Biochemist: The target is an AraC-type arabinose-binding/dimerisation domain-containing protein from Odoribacteraceae, possibly just one domain of it: MREYGENSTMNQNDNVSLNFTMNKHDMGEKVKRETFAYNLTLILLKGEARIEIPGTGSHDLHREELTFIPAETTYQLNITRDCLILEIRFKEISNLFCRLFFKHLTTLCKNVTYRFMPLPSCSAMKDYIEKVTTFMNARDASILTPDYELFVILGVYYPRSTIANFLYPYLLTIKP

The binder is a nanobody, numbered sequentially along its chain, and it starts as: EVQLVESGGGLVQAGGSLRLSCVASGITISTDYMAWYRQPPGNERDWVATILGGDIMYADSVKGRFTVSRDNAKNTLYLQMNSLEPEDTATYYCWDAEHSIWGQGTLVTVSS

Folding the sequences together gives this model.
């Protein structure tokens, strides 16, 4: 229903749409997936798995490390112990902080030789992951923190050239 | 015969220092994404520090006390550990992401 009372205060430029899912996988599974239009950050919460990305190779996933897989990518997970994986997806980001952050990172990309690398979790990132998983498990949890918190943590607690490498495939798609 | 071999572990009293070495053979590690991990007794491996090019990152628990460096001429990654605490007791592992290999580990025991 659209009857209002409309409250008029809205700042659309500060929003980031992150989609969160958690998936369980059994040992022995080979899971083929596609990112389609979404950029994906994969986080192994428990268990063991390897990821295969055509053209990039095969890599072990470690607990609480972030793995970035850009849009339009096919990948396969080979599950070696029962696991739980948190997946964070985004398409377009309009938040002002994020746009300025990514614009800065794109200037660093000229000096980056891209390497596929998982990103370890600092304490702030571990706290963020725990917060997200708690909200996802609770039916009546508070609304999640602002979507941009992930990128604030990356910008504050990680070296900028490291994050430029981590997000490199996405950053190449962004216009200045 | 690609391998990473850690050394320099041992028993040290709280407040003391140790320097760990990770010597690579069969590969050149000069620009590789590499890390130190540690496994406390009865626990899972925890991240300690990472080096990629000139960027070095540390876990909050070791920041200011541990220092990573790399000597390309010796094909060696170092972990200098200062102001050691009993909570630093663990087997320390060197890892090379580019080649997906671990060292065998070196034990560090910090007594109170």

Where does it sit?

Structural biologist: Mostly against the target's R115–S123 and Y158–N165 stretches, with its framework reaching the target's H62, R63 and E65. The structures, and the effect of every swap, are computed rather than measured.

Biochemist: In the binder's CDR1, T31 hydrogen-bonds to the target's R115 through both backbone and side chain. Is T31N likely to strengthen binding?

Structural biologist: No, it's probably neutral. N31 keeps just the backbone bond, and binder W95 loses contact with target H62. The threonine's own bond seems dispensable.

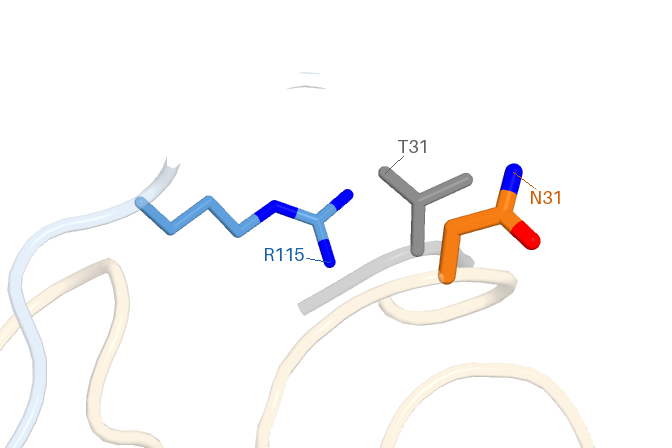
T31N beside target R115, with the old side chain gray, the new one orange and target residues blue. These views use one predicted model apiece and draw its polar contacts as dashes; the text goes by what most predictions agree on, which may be fewer bonds.

Biochemist: In CDR2, D55 rests on the target's P159 and hydrogen-bonds to S161 and T162, including the T162 backbone. Is D55N predicted to retain, exceed or fall short of the parent sequence's binding?

Structural biologist: It falls short, with no reliable placement on the target. Asparagine is similar in size but trades a charged oxygen for a hydrogen-bond donor, so I infer that these hydroxyl and backbone groups prefer a carboxylate.

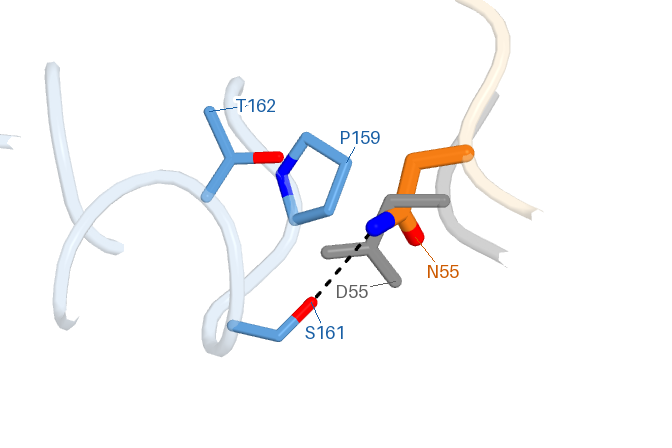
D55N with target P159, S161 and T162.

Biochemist: How does D55A, at that same hydrogen-bonding position, fare in the predictions?

Structural biologist: Far worse, and its position on the target is uncertain. A methyl group can make none of those bonds, which suggests they anchor CDR2.

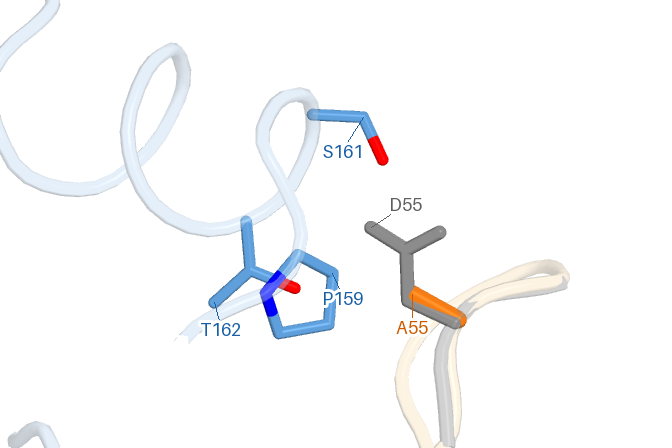
D55A laid onto the parent's pose, with target P159, S161 and T162.

Biochemist: Back to T31 and its bonds to the target's R115. Is T31L likely to help?

Structural biologist: No, it's probably neutral. L31 has no lasting contact. Binder Y33 shifts from target M117 to R115 and loses its bond to the P118 backbone, while binder W95 leaves target H62. The contacts don't explain why those losses cost so little.

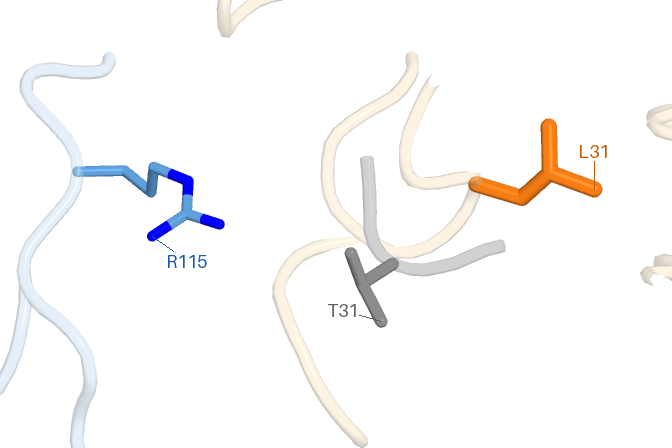
T31L beside target R115.

Biochemist: Its neighbor D32 makes no consistent contact. Should D32F match, exceed or fall short of the parent sequence?

Structural biologist: It exceeds it in predicted binding and becomes the new parent sequence. F32 lies against the target's R115 and M117, although binder T31 loses its side-chain bond to R115 and binder E98 stops packing there. The ring probably gives the arginine and methionine a broad surface to rest on.

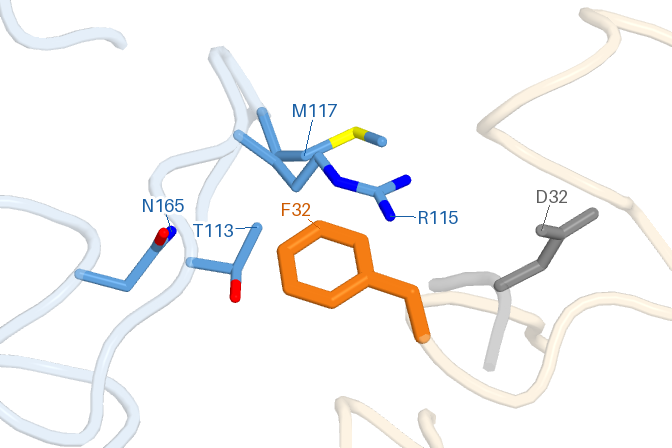
D32F with target T113, R115, M117 and N165.

Biochemist: Next is F32L/L52Y/D55K/S100N. In this parent, F32 touches the target's R115 and M117, L52 in CDR2 touches T162, D55 bonds to S161 and T162, and S100 in CDR3 grazes R50 and the target's D60. What's the prediction?

Structural biologist: The mutant fares far worse, with no dependable pose. Reversing the charge at 55 is a natural suspect, given the single swaps there, but these four can't be separated.

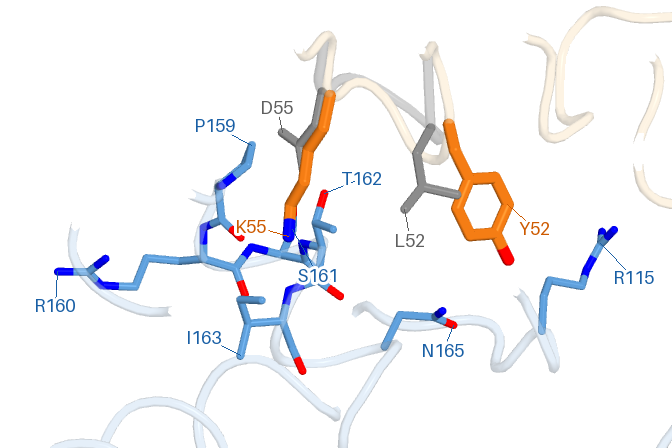
D55K and L52Y laid onto the parent's pose, with target residues including R115, S161, T162 and N165.

Biochemist: With F32 in place, T31 no longer holds a steady contact. Is T31N likely to strengthen binding now?

Structural biologist: No, it probably weakens it. N31 makes no steady contact either, so the contacts offer no explanation. The same swap was neutral beside D32, so context seems to matter.

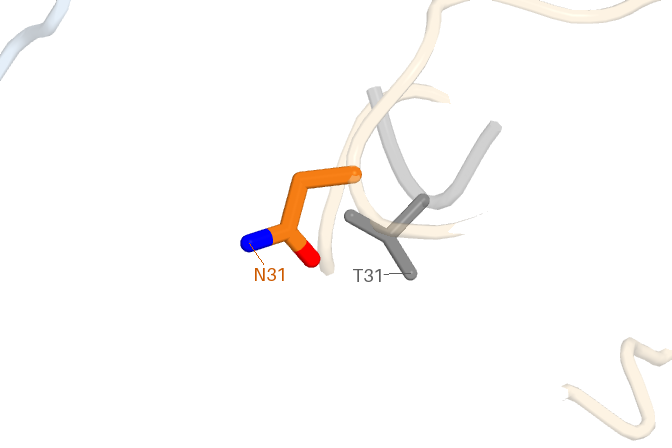
T31N, with no target residue close enough to be drawn.

Biochemist: In CDR3, A97 sits against the target's M117. Where does A97N stand against the parent sequence?

Structural biologist: It exceeds it in predicted binding and is carried forward. N97 only brushes the target's H59, F116 and P118, while binder R45 gains a backbone hydrogen bond to target R63. A small shift in the fit may be responsible, but the light contacts of N97 don't settle it.

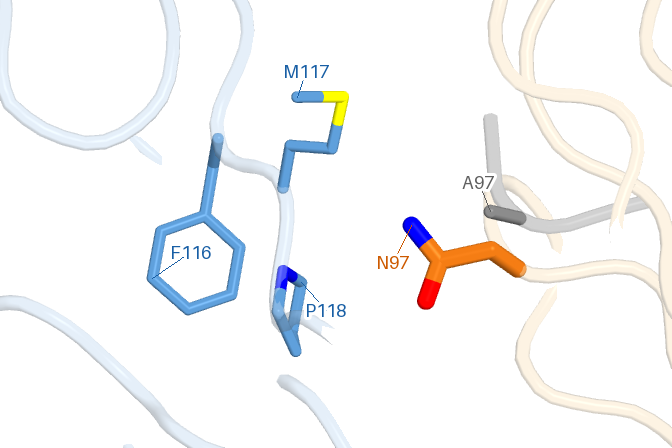
A97N with target F116, M117 and P118.

Biochemist: Y33 in CDR1 covers the target's M117 and P118 and hydrogen-bonds to the P118 backbone. How is Y33E expected to fare?

Structural biologist: Far worse, without a credible bound arrangement. Glutamate removes the ring and puts a charge by a nonpolar patch, and it normally can't donate a bond to a backbone carbonyl. Any of those could hurt.

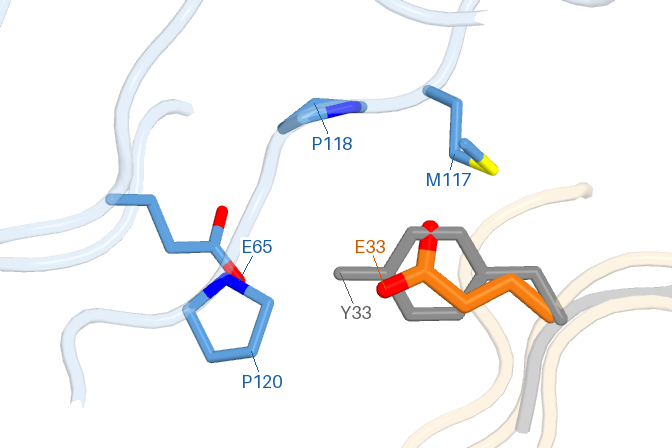
Y33E laid onto the parent's pose, with target E65, M117, P118 and P120.

Biochemist: Now F32Y/M57F/W95H/N97L. F32 contacts the target's R115, M57 in CDR2 nestles against P120, Y158 and P159, W95 in CDR3 leans on H62, and N97 skims H59, F116 and P118. Is binding likely to improve?

Structural biologist: No, it probably weakens greatly, and the placement becomes unreliable. A rigid ring at 57 or a smaller one at 95 could spoil the packing, but neither is isolated here.

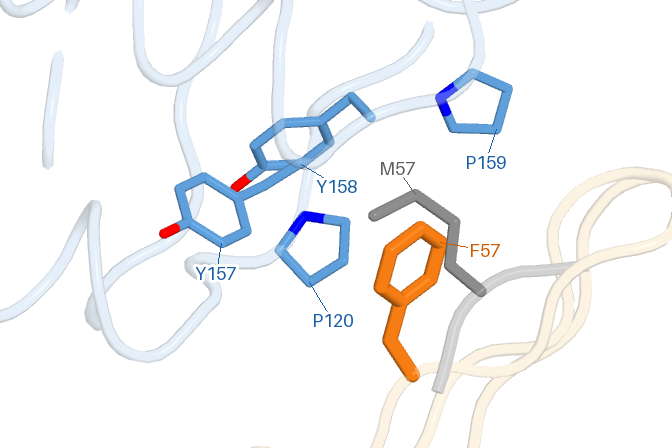
M57F with target P120, Y157, Y158 and P159.

Biochemist: Take Y33A/L52Y/W95N/S100H. Y33 holds the target's M117 and P118, L52 now meets M117, W95 meets H62, and S100 lightly touches the target's S58, H59 and D60. Does predicted binding hold, rise or fall?

Structural biologist: It falls far short, and no convincing pose emerges. Losing two large aromatic contacts at once is a plausible cause, though the other swaps may contribute.

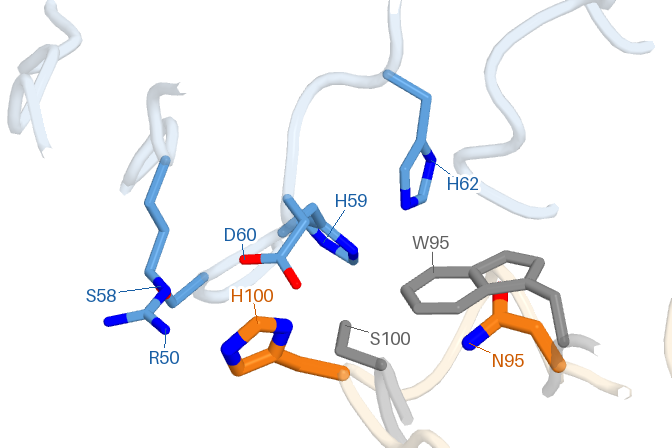
S100H and W95N with target R50, S58, H59, D60 and H62.

Biochemist: What about M57Y alone, replacing the methionine that lies against the target's P120, Y158 and P159?

Structural biologist: It's predicted to fare far worse, with no trustworthy pose. Methionine can bend to fit among those rings, whereas tyrosine is probably too bulky and stiff. That would also fit the mutant containing M57F.

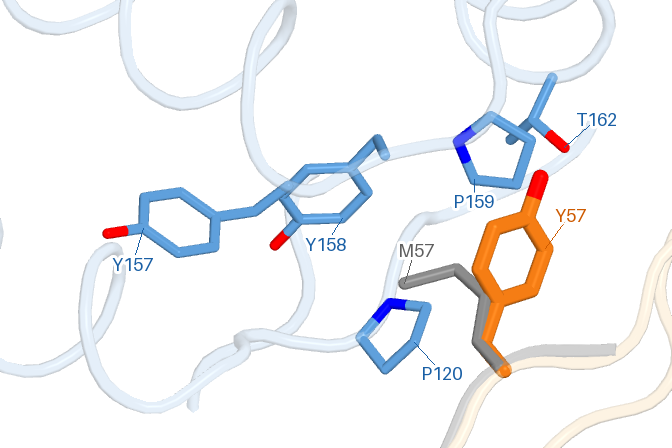
M57Y laid onto the parent's pose, with target P120, Y157, Y158, P159 and T162.

Biochemist: Then T31N/F32Q/L52F/I56L. F32 rests on the target's R115 and L52 on M117, while T31 and I56, in CDR2, have no stable contacts. Is this likely to strengthen binding?

Structural biologist: Yes, likely by a large margin, and it becomes the parent sequence. N31 hydrogen-bonds to the target's R115 through its backbone, and Q32 bonds to R115 too. F52 spans M117 and N165, and L56 just grazes P159. Binder Y37 gains packing on target H62 and E65, and binder W95 on P118, while binder M57 leaves Y158. Polar partners for the arginine and a ring over the methionine make chemical sense, but no single swap can take the credit.

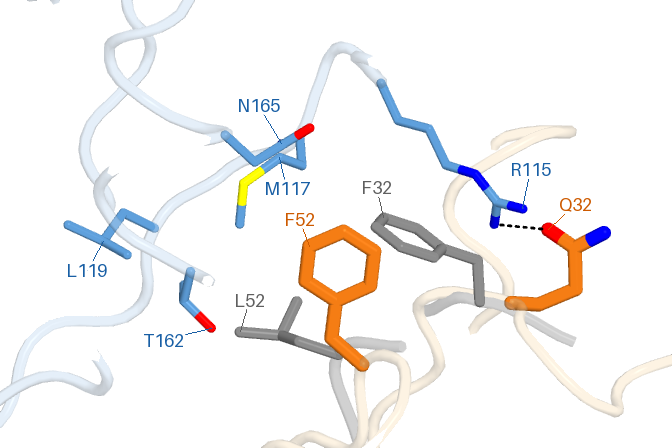
L52F and F32Q with target R115, M117, L119, T162 and N165.

Biochemist: Next is T50K/N97H/E98N/S100D. T50 in CDR2 is in faint contact with the target's P120, as E98 in CDR3 is with H59. N97 now bonds to the F116 backbone and touches M117, and S100 bonds to the backbone of the target's D60. Does it match, exceed or fall short of the parent sequence?

Structural biologist: It falls far short in predicted binding, with no settled pose. Two backbone bonds are at risk, and an aspartate at 100 might repel the target's D60, but the individual effects are unknown.

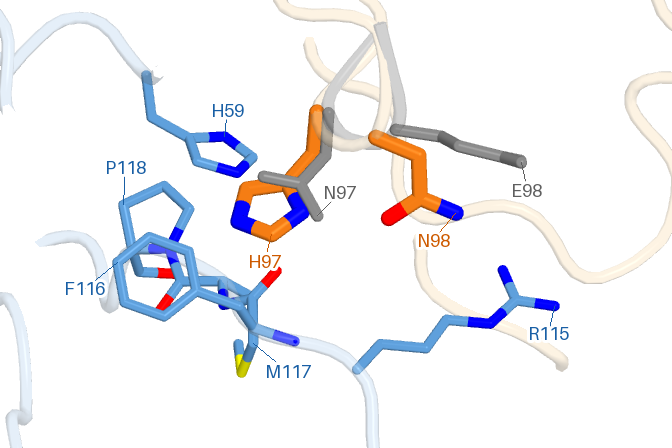
N97H and E98N laid onto the parent's pose, with target H59, R115, F116, M117 and P118.

Biochemist: How is Y33I/F52M/D55Q/S100Y expected to fare? Y33 sits on the target's M117 and P118, F52 on M117 and N165, D55 bonds to S161 and T162, and S100 to the backbone of the target's D60.

Structural biologist: Far worse, and it can't be placed with confidence. It removes both rings over the target's M117 as well as the carboxylate at 55, so several causes are plausible.

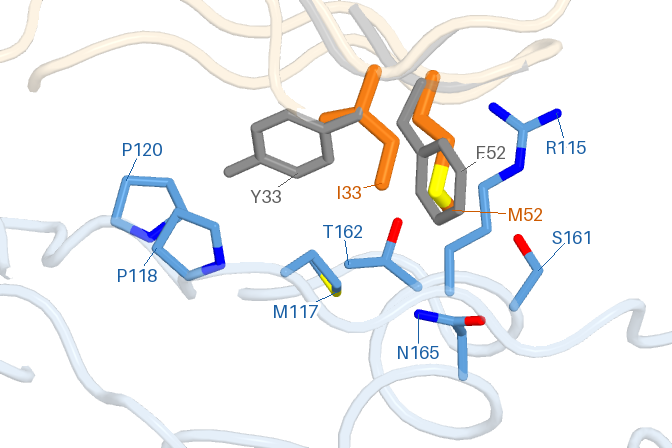
Y33I and F52M laid onto the parent's pose, with target residues including M117, P118, T162 and N165.

Biochemist: N97 bonds to the target's F116 backbone and lies against M117. Is N97P likely to strengthen binding?

Structural biologist: No, it probably weakens it greatly. P97 instead makes a backbone bond to the target's H59 and rests on P118, while binder Y37 loses its bond to H62 and its packing on H62 and E65. Proline lacks a hydrogen-bond donor and constrains the loop, which may disturb the neighboring framework's fit.

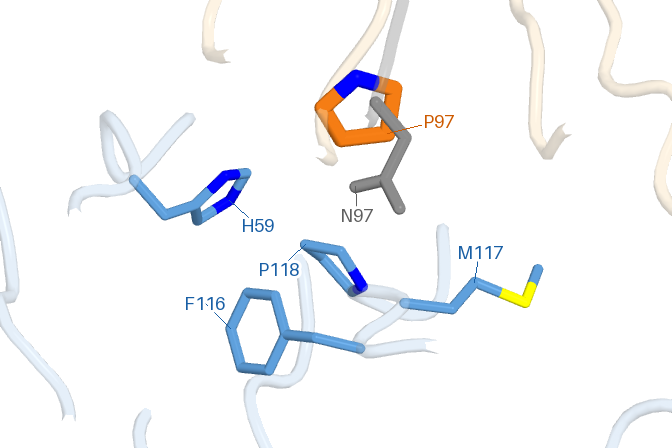
N97P with target H59, F116, M117 and P118.

Biochemist: So which design comes out best?

Structural biologist: The one carrying T31N/D32Q/L52F/I56L/A97N relative to the start. It has a confidently modelled interface and far better predicted binding: EVQLVESGGGLVQAGGSLRLSCVASGITISNQYMAWYRQPPGNERDWVATIFGGDLMYADSVKGRFTVSRDNAKNTLYLQMNSLEPEDTATYYCWDNEHSIWGQGTLVTVSS

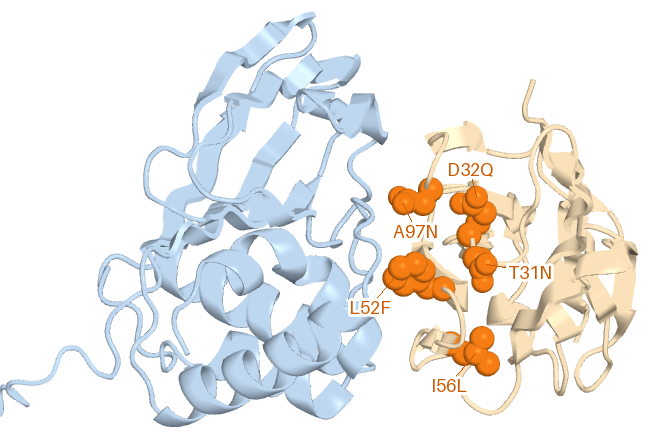
The final complex, with the target pale blue, the binder pale orange and side chains that differ from the start as orange spheres.

Biochemist: What does this target want from a binder?

Structural biologist: The predictions favor an aspartate at binder position 55 for the target's S161 and T162, a tyrosine at 33 over M117 and P118, a flexible methionine at 57 against P159, and an asparagine at 97 by the F116 backbone. Single swaps support each of those. N31 and Q32 facing the target's R115, and F52 over M117 and N165, are favored as a group along with L56.

Around that core, the model has binder Y37, W95 and W102 against target H62, and the acidic binder E44 and D46 paired with target R63. Binder D60 bonds to target S123, and binder S100 to the backbone of target D60. None of those is changed on its own, so their importance is less certain.

The predictions argue against losing the carboxylate at 55, or putting a glutamate at 33, a bulky ring at 57 or a proline at 97.